Mutating a nanobody against a bacterial putative zinc ribbon domain-containing protein

The target was a putative zinc ribbon domain-containing protein from bacteria: MPKGPFCQSCGMPLNKPEDFGTDEKGLHINDYCQYCYKDGQFTEPKITKEQMIEKVSPMIAEKMGMSAQEAKKITEDSVPNLKRWSDQCCGHCG

The starting nanobody, numbered sequentially along its chain, was: QVQLQESGGGLVQAGGSLRLSCAASGITISTAFAAWYRQTPGKQRERIAIISRFGVTLYVDSVKGRFTISRDDAKNTMYLQMNSLIPEDTAVYYCNLAQVLFDSPREFWGRGTQVTVSS

In silico complex, binder last:
């Protein structure tokens, strides 16, 4: 999975300095966008990856002119692989 | 400046294969959705294949199983492998990159390459 320049929480491209999120010192970070990560914290720390898929999928459908089902397939096959949602330790980690 | 250049089109007999290439400059192809469109005279341009920046692919039914979109990030190039071609595949093929941004999407288009499938 490429690490950037795109948000590792929602998958949106990071093209301009203002697109990037910020650390606790207000400095831009590379992994997350301004809408997902601000001042060193996720803006929605309790959102699940399933909820993120449901949030992003309609936006992709509209912007790319594809059906809701197509956008959901792309989002379901993309979002779980982003750094925020990846499970480095599987279900039987030990 | 963003430029997209298609190559690999031409004349081919039915049942044959072609591989189209789209080389990008001025934009990193992996930051965008990459797609192939085709257009026949008098008809609207149709998106026939798309690959997301994470490698998820979608195809229209008329090309599923015959066409494969792929991307080589090191070469900043996307491809369309077209197998089992039929005369109905005759069209101008365009590559397209679309960045889904928080504001408005940014789209970029190639000039197109002709594919002609003879019976």
């Amino acid at each position: 999975m490429p690490k950037g320049p795109f948000c590792q929480s929602c998958g949106m491209p990071l093209n301009k300095p203002e697109d990037f999120g910020t650390d606790e010192k207000g400095l831009h970070i590379n992994d997350y966008c301004q809408y997902c990560y601000k001042d060193g914290q996720f803006t929605e720390p309790k959102i699940t990856k399933e909820q993120m898929i449901e949030k992003v999928s309609p936006m992709i459908a509209e912007k790319m002119g594809m059906s809701a089902q197509e956008a959901k397939k792309i989002t379901e096959d993309s979002v779980p692989n982003l750094k925020r949602w990846s499970d480095q330790c599987c279900g039987h980690c030990g | 400046q963003v430029q997209l250049q298609e190559s690999g089109g031409g004349l081919v007999q039915a049942g044959g294969s072609l591989r189209l290439s789209c080389a990008a400059s001025g934009i990193t192809i992996s930051t965008a959705f990459a797609a192939w469109y085709r257009q026949t005279p008098g008809k609207q341009r149709e998106r026939i294949a798309i690959i997301s920046r994470f490698g998820v692919t979608l195809y229209v039914d008329s090309v599923k199983g015959r066409f494969t979109i792929s991307r080589d990030d090191a070469k900043n190039t996307m491809y369309l492998q077209m197998n089992s071609l039929i005369p109905e595949d005759t069209a101008v093929y365009y590559c397209n990159l679309a960045q889904v941004l928080f504001d408005s999407p940014r789209e970029f288009w190639g000039r197109g390459t002709q594919v002609t499938v003879s019976s």

All structures and outcomes were computed rather than measured, with each effect judged by comparing predicted interfaces.

The first design changed T to I at position 31 and F to G at position 33, both in the binder's CDR1. T31 had grazed target P13, while F33 had rested against target I60, M64 and I74. The result was a large predicted loss, and the complex could not be modelled reliably. Stripping a ring from that hydrophobic patch was a likely cause, although the two mutations were not separated.

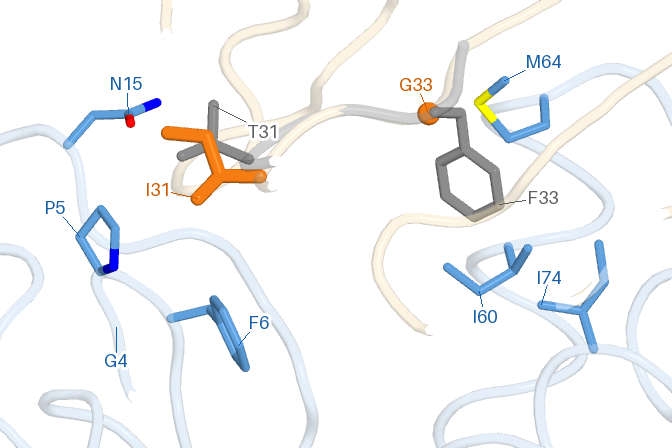
Mutations T to I at position 31 and F to G at position 33, overlaid on the earlier pose near target P5, I60, M64 and I74, with old side chains gray, new ones orange and target residues blue. Only one of the repeated predictions is pictured each time, with dashes for its possible hydrogen bonds; the text counts only contacts that most of the models share.

In CDR3, F to Y at position 102 was paired with P to K at position 105. F102 had contacted target M12, C33 and Y35, and P105 had only brushed target K63. This brought a predicted gain, and the variant became the working design. Y102 lay against target C10, M12, Y35 and M59, while K105 hydrogen-bonded to the backbone of target K63, and binder D103 lost its own bond to that residue. Either the altered packing or the new bond could have helped.

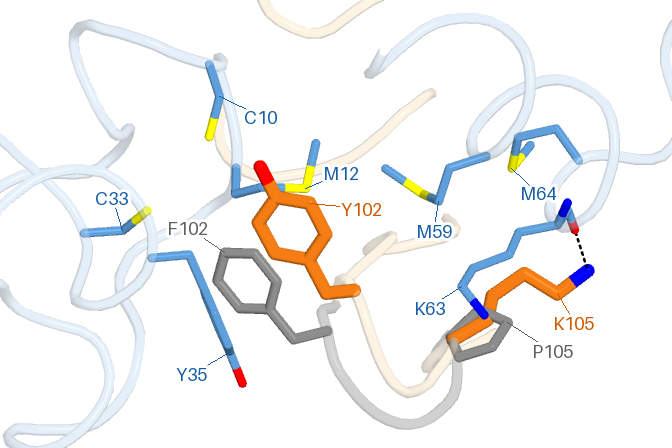
Mutations F to Y at position 102 and P to K at position 105, with target C10, M12, Y35, M59 and K63.

A single mutation, F to A at position 33, removed the ring that met target I60, M64 and I74. A predicted loss followed. A33 scarcely reached target M64, suggesting that a methyl group was too small to cover this nonpolar helical surface.

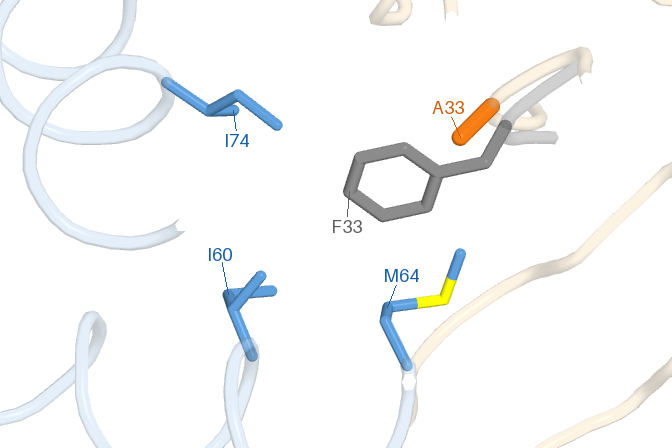
Mutation F to A at position 33, with target I60, M64 and I74.

In CDR2, S to R at position 52 replaced a small residue in faint contact with target I74 and S78. The predicted loss was large, and no dependable binding arrangement emerged. A long, charged side chain was probably hard to accommodate beside the target's hydrophobic I74.

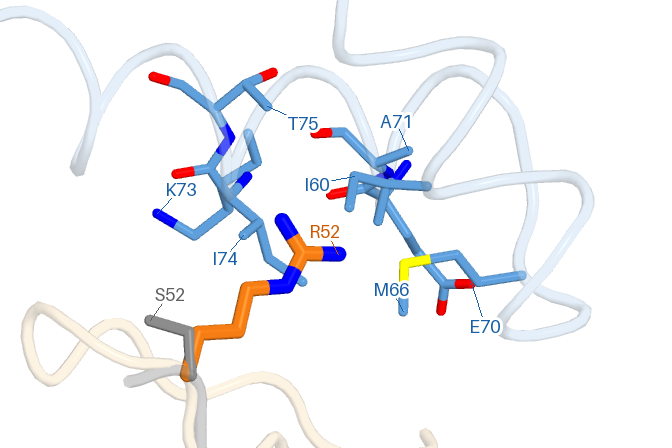
Mutation S to R at position 52, overlaid on the earlier pose near target I60, M66, E70 and I74.

The next design combined F to Y at position 54 in CDR2 with A to F at position 98 in CDR3. F54 had touched target F6, S78 and L82, and A98 had sat against target M64. Together they gave a predicted loss. Y54 exchanged target F6 for N81, F98 reached target K63 as well as M64, and binder K105 lost its hydrogen bond. The added bulk at position 98 may have disturbed that bond.

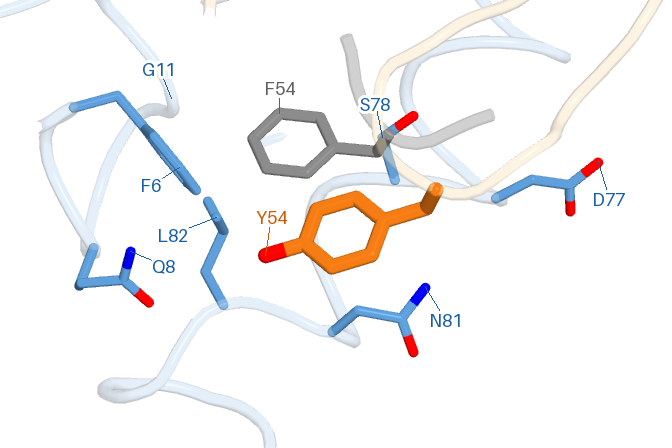
Mutation F to Y at position 54, with target F6, S78, N81 and L82.

The serine that lightly touched target I74 and S78 was changed again, from S to N at position 52. The prediction was essentially unchanged, so serine stayed. N52 formed a hydrogen bond to target S78, which perhaps only repaid the cost of taking its amide out of water.

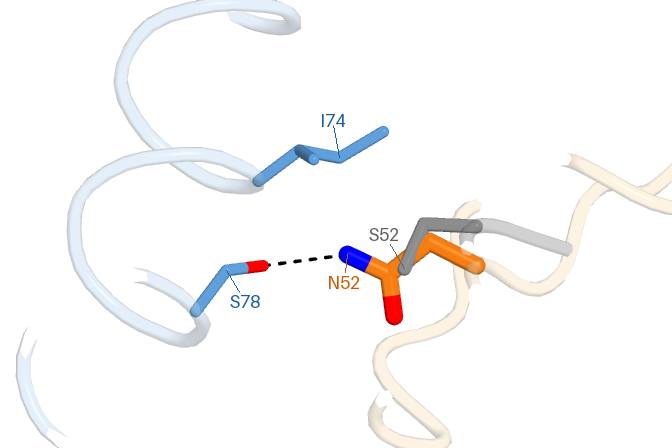
Mutation S to N at position 52, with target I74 and S78.

F to Y at position 54 was then paired with S to D at position 104 in CDR3. F54 had lain against target F6, S78 and L82, while S104 had skimmed target K63. The pair was predicted to be neutral and was not kept. Y54 retained only target S78, and D104 remained marginal. Binder T31 and R53 gained packing, but binder R106 came near the like-charged target K16, so opposing effects may have cancelled. This also pointed to F98 as the likelier cause of the earlier loss involving Y54.

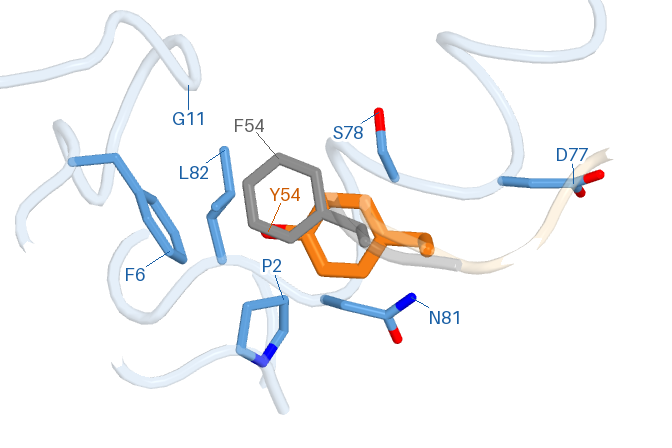
Mutation F to Y at position 54, with target P2, F6, S78 and L82.

Another CDR3 design changed V to N at position 100 and K to R at position 105. V100 had nestled among target M59, I60, K63 and M64, and K105 had bonded to the backbone of target K63. A large predicted loss resulted, with no trustworthy placement of the nanobody. Burying a polar amide in mostly nonpolar surroundings seemed more damaging than exchanging two positive residues, but neither was tested alone.

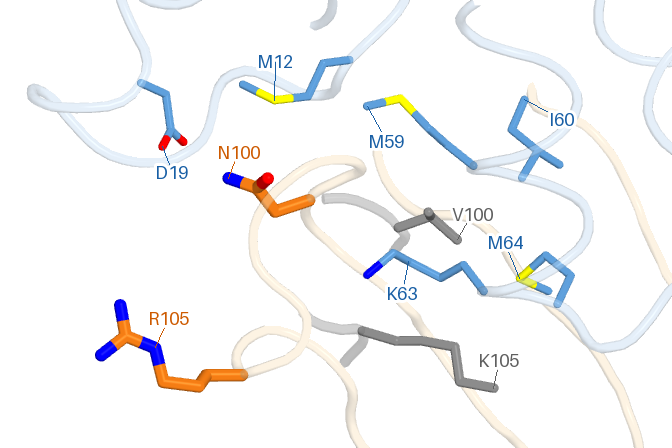
Mutations V to N at position 100 and K to R at position 105, with target M59, I60, K63 and M64.

F to Q at position 33 came next, with D to Y at position 103 in CDR3. F33 had covered target I60, M64 and I74, whereas D103 had hardly met target K63. The design suffered a large predicted loss and yielded no reliable complex. Glutamine probably suited the hydrophobic patch poorly, though the tyrosine may have contributed.

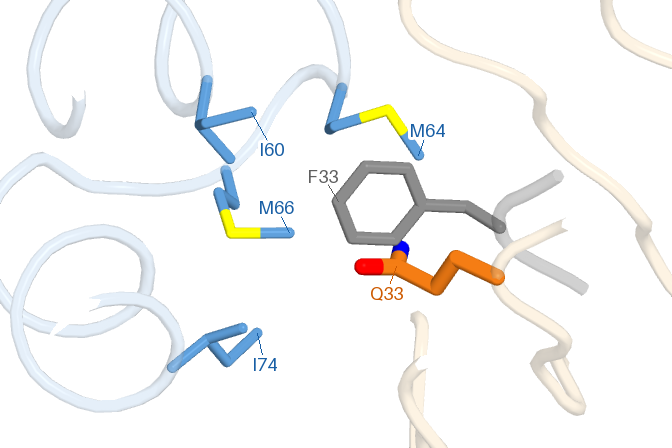
Mutation F to Q at position 33, with target I60, M64, M66 and I74.

V to K at position 56 in CDR2 was combined with K to W at position 105. V56 had contacted target I74 and D77, and K105 had supplied the bond to the backbone of target K63. The outcome was a predicted loss. K56 kept the same neighbors without forming a salt bridge to target D77, W105 leaned on target K63 without the hydrogen bond, and binder V100 lost target M59. Those missing CDR3 interactions offered one possible explanation.

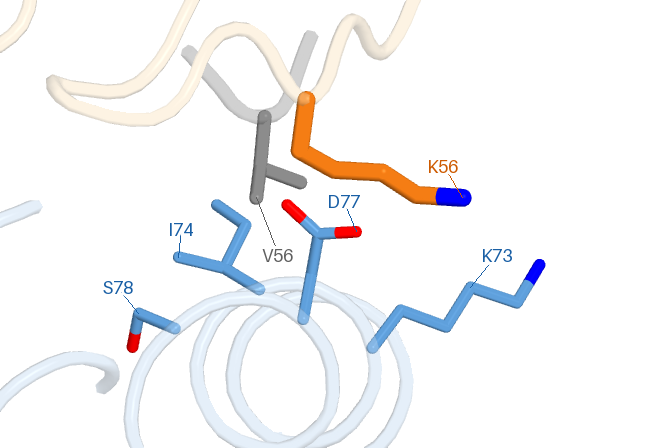
Mutation V to K at position 56, with target K73, I74 and D77.

On its own, V to H at position 56 replaced the same valine beside target I74 and D77. Little changed in the prediction, and valine was retained. H56 contacted only target D77, suggesting that the contact with target I74 was dispensable at this position.

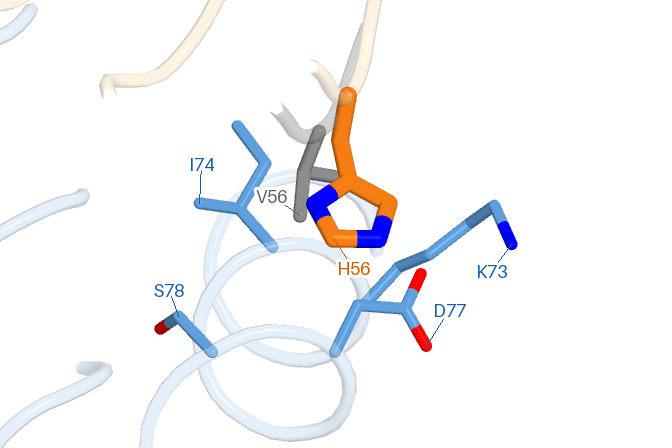
Mutation V to H at position 56, with target I74, D77 and S78.

Two CDR2 mutations followed, R to V at position 53 and L to Y at position 58. R53 had rested on target F6 and hydrogen-bonded to the backbone of target G11, while L58 had met target M66, E70 and I74. They produced a predicted loss. V53 kept target F6 but not the bond, and Y58 touched target E70 and K73. Binder V56 also lost target I74, and binder V100 lost target M59, so poorer hydrophobic packing was a plausible cause.

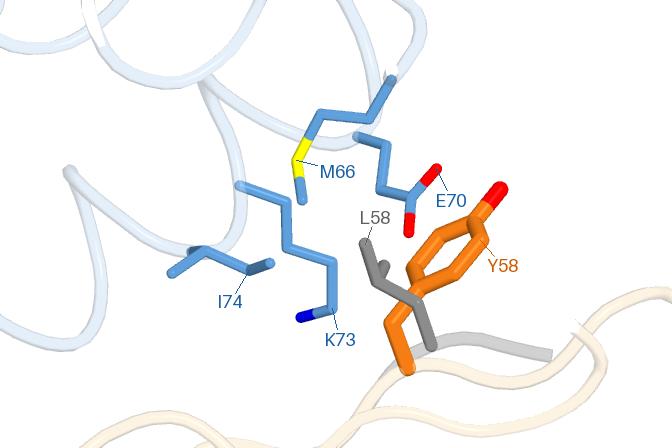
Mutation L to Y at position 58, with target M66, E70, K73 and I74.

R to I at position 53 was tried with F to N at position 54. Both old residues had touched target F6, with R53 also bonding to target G11 and F54 reaching target S78 and L82. The design came out about level in prediction and was set aside. I53 held target F6, while N54 touched target S78 and hydrogen-bonded to the backbone of target D77. Binder S52 also settled against target I74. These new interactions may have offset those surrendered.

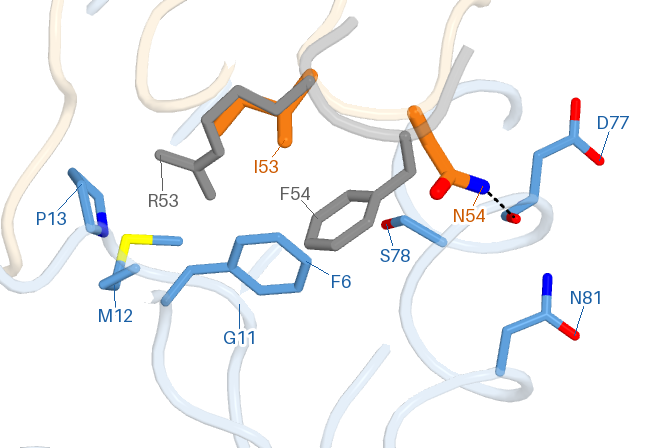
Mutations R to I at position 53 and F to N at position 54, with target F6, G11, D77 and S78.

F to E at position 33 substituted an acidic residue for the ring facing target I60, M64 and I74. This caused a large predicted loss, leaving the nanobody's placement uncertain. Since alanine had done less harm, pressing a charge against this patch probably added a penalty beyond losing the ring.

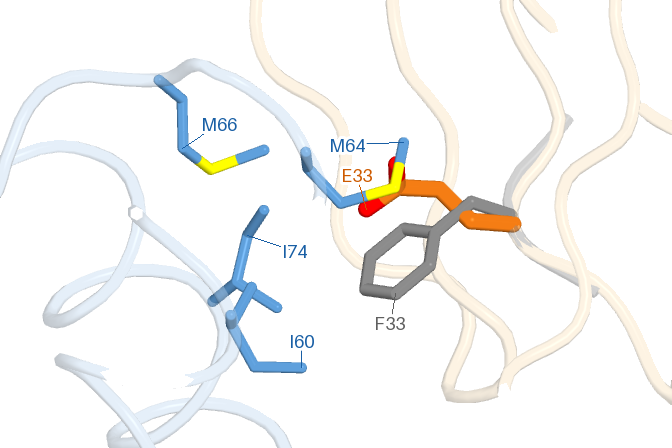
Mutation F to E at position 33, overlaid on the earlier pose near target I60, M64 and I74.

L to I at position 58 reshaped the side chain lying against target M66, E70 and I74. There was no appreciable predicted change, and leucine remained. I58 gave up target M66 but kept E70 and I74, which apparently sufficed.

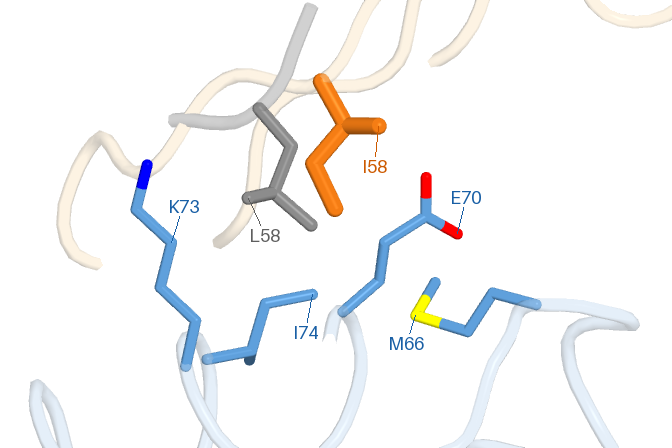
Mutation L to I at position 58, with target M66, E70 and I74.

L to Y at position 58 was then made alone, again replacing the leucine beside target M66, E70 and I74. It gave a predicted loss. Y58 retained only target E70. Comparison with isoleucine suggested that this position needed to reach target I74, which the larger ring failed to do.

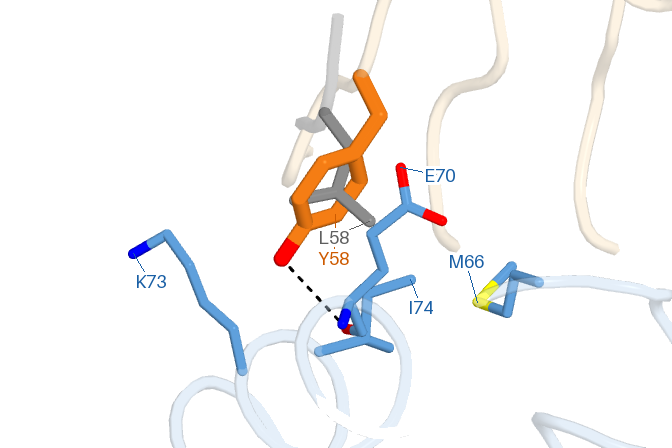
Mutation L to Y at position 58, with target M66, E70, K73 and I74.

Another design joined R to I at position 53 with L to Y at position 101 in CDR3. R53 had engaged target F6 and the G11 backbone, and L101 had touched target P13. A predicted gain made this the working design. I53 kept target F6, while Y101 spread across target M12 and P13 and hydrogen-bonded to target N15, although binder V100 lost target I60. The tyrosine's broad ring and hydroxyl plausibly helped, but neither mutation was isolated.

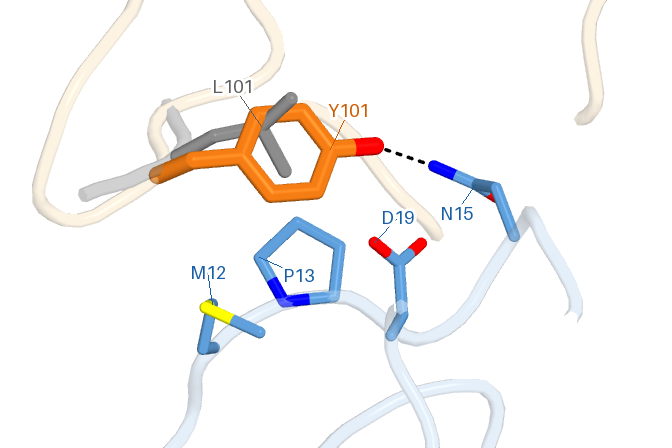
Mutation L to Y at position 101, with target M12, P13 and N15.

On that background, S to Y at position 52 enlarged the residue that had only grazed target I74 and S78. The result was a predicted gain, and the mutation joined the working design. Y52 packed against both residues. Binder I53 and V56 now reached target S78, binder F54 traded target G11 for N81, and framework R47 lost its bond to target G65. An uncharged ring probably filled space along the helix that serine had left open.

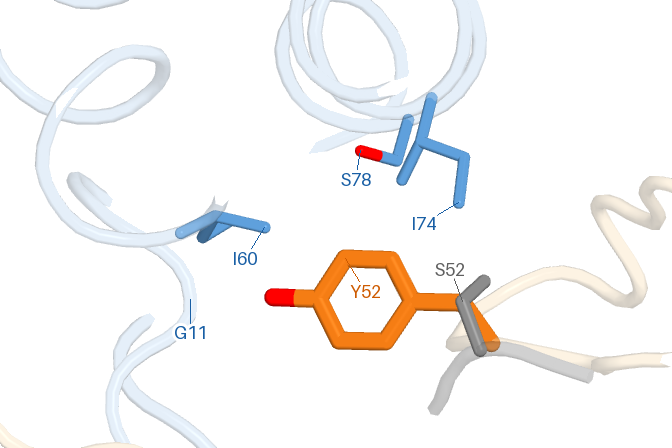
Mutation S to Y at position 52, with target I60, I74 and S78.

Y to E at position 52 was then combined with F to W at position 54. Y52 had covered target I74 and S78, and F54 had met target F6, S78, N81 and L82. The pair led to a large predicted loss. E52 kept only target I74, W54 contacted target P2, S78 and L82, and binder I53 and V100 lost target S78 and M59, respectively. As with arginine, a charge at position 52 was suspect, though the tryptophan may have shared the blame.

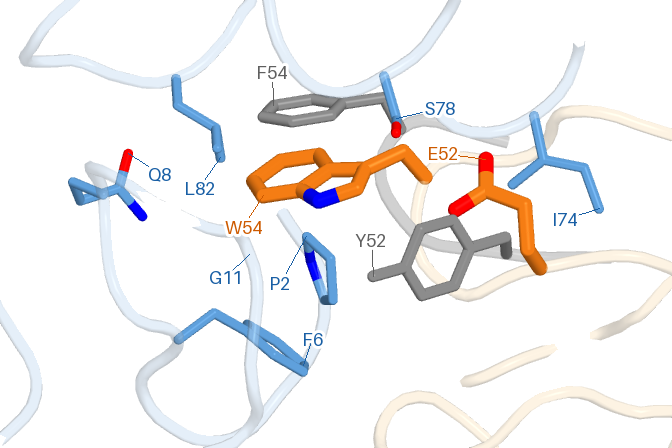
Mutations Y to E at position 52 and F to W at position 54, with target P2, F6, I74, S78 and L82.

The best design overall carried Y52, I53, Y101, Y102 and K105. It showed a large predicted gain over the start and had a confidently modelled interface.

Its sequence was: QVQLQESGGGLVQAGGSLRLSCAASGITISTAFAAWYRQTPGKQRERIAIIYIFGVTLYVDSVKGRFTISRDDAKNTMYLQMNSLIPEDTAVYYCNLAQVYYDSKREFWGRGTQVTVSS

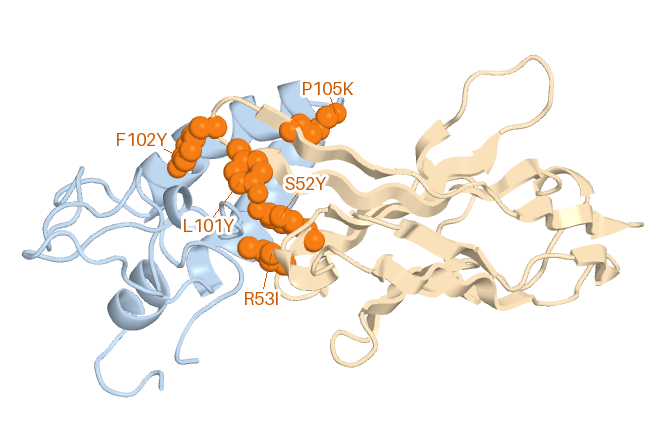
The final complex, with the target pale blue, the binder pale orange and side chains that differ from the start as orange spheres.

The predictions favored a binder that covered the target's nonpolar helical surface with uncharged side chains. Binder F33 against target I60, M64 and I74 was the clearest requirement. Tyrosine was the best residue tried at position 52, beside target I74 and S78, and leucine or isoleucine suited position 58. In CDR3, the favored arrangement kept compact A98 and V100 against target M64, placed Y101 and Y102 around target M12, and let K105 bond to the backbone of target K63, although this evidence came from paired mutations. Binder positions 53, 54 and 56 tolerated some variation.

The predictions argued against small or polar residues at position 33, charge at position 52 and tyrosine at position 58, and more tentatively against bulk at position 98 and polarity at position 100. Overall, they favored extending well-fitted aromatic packing while preserving the existing hydrophobic core of the interface.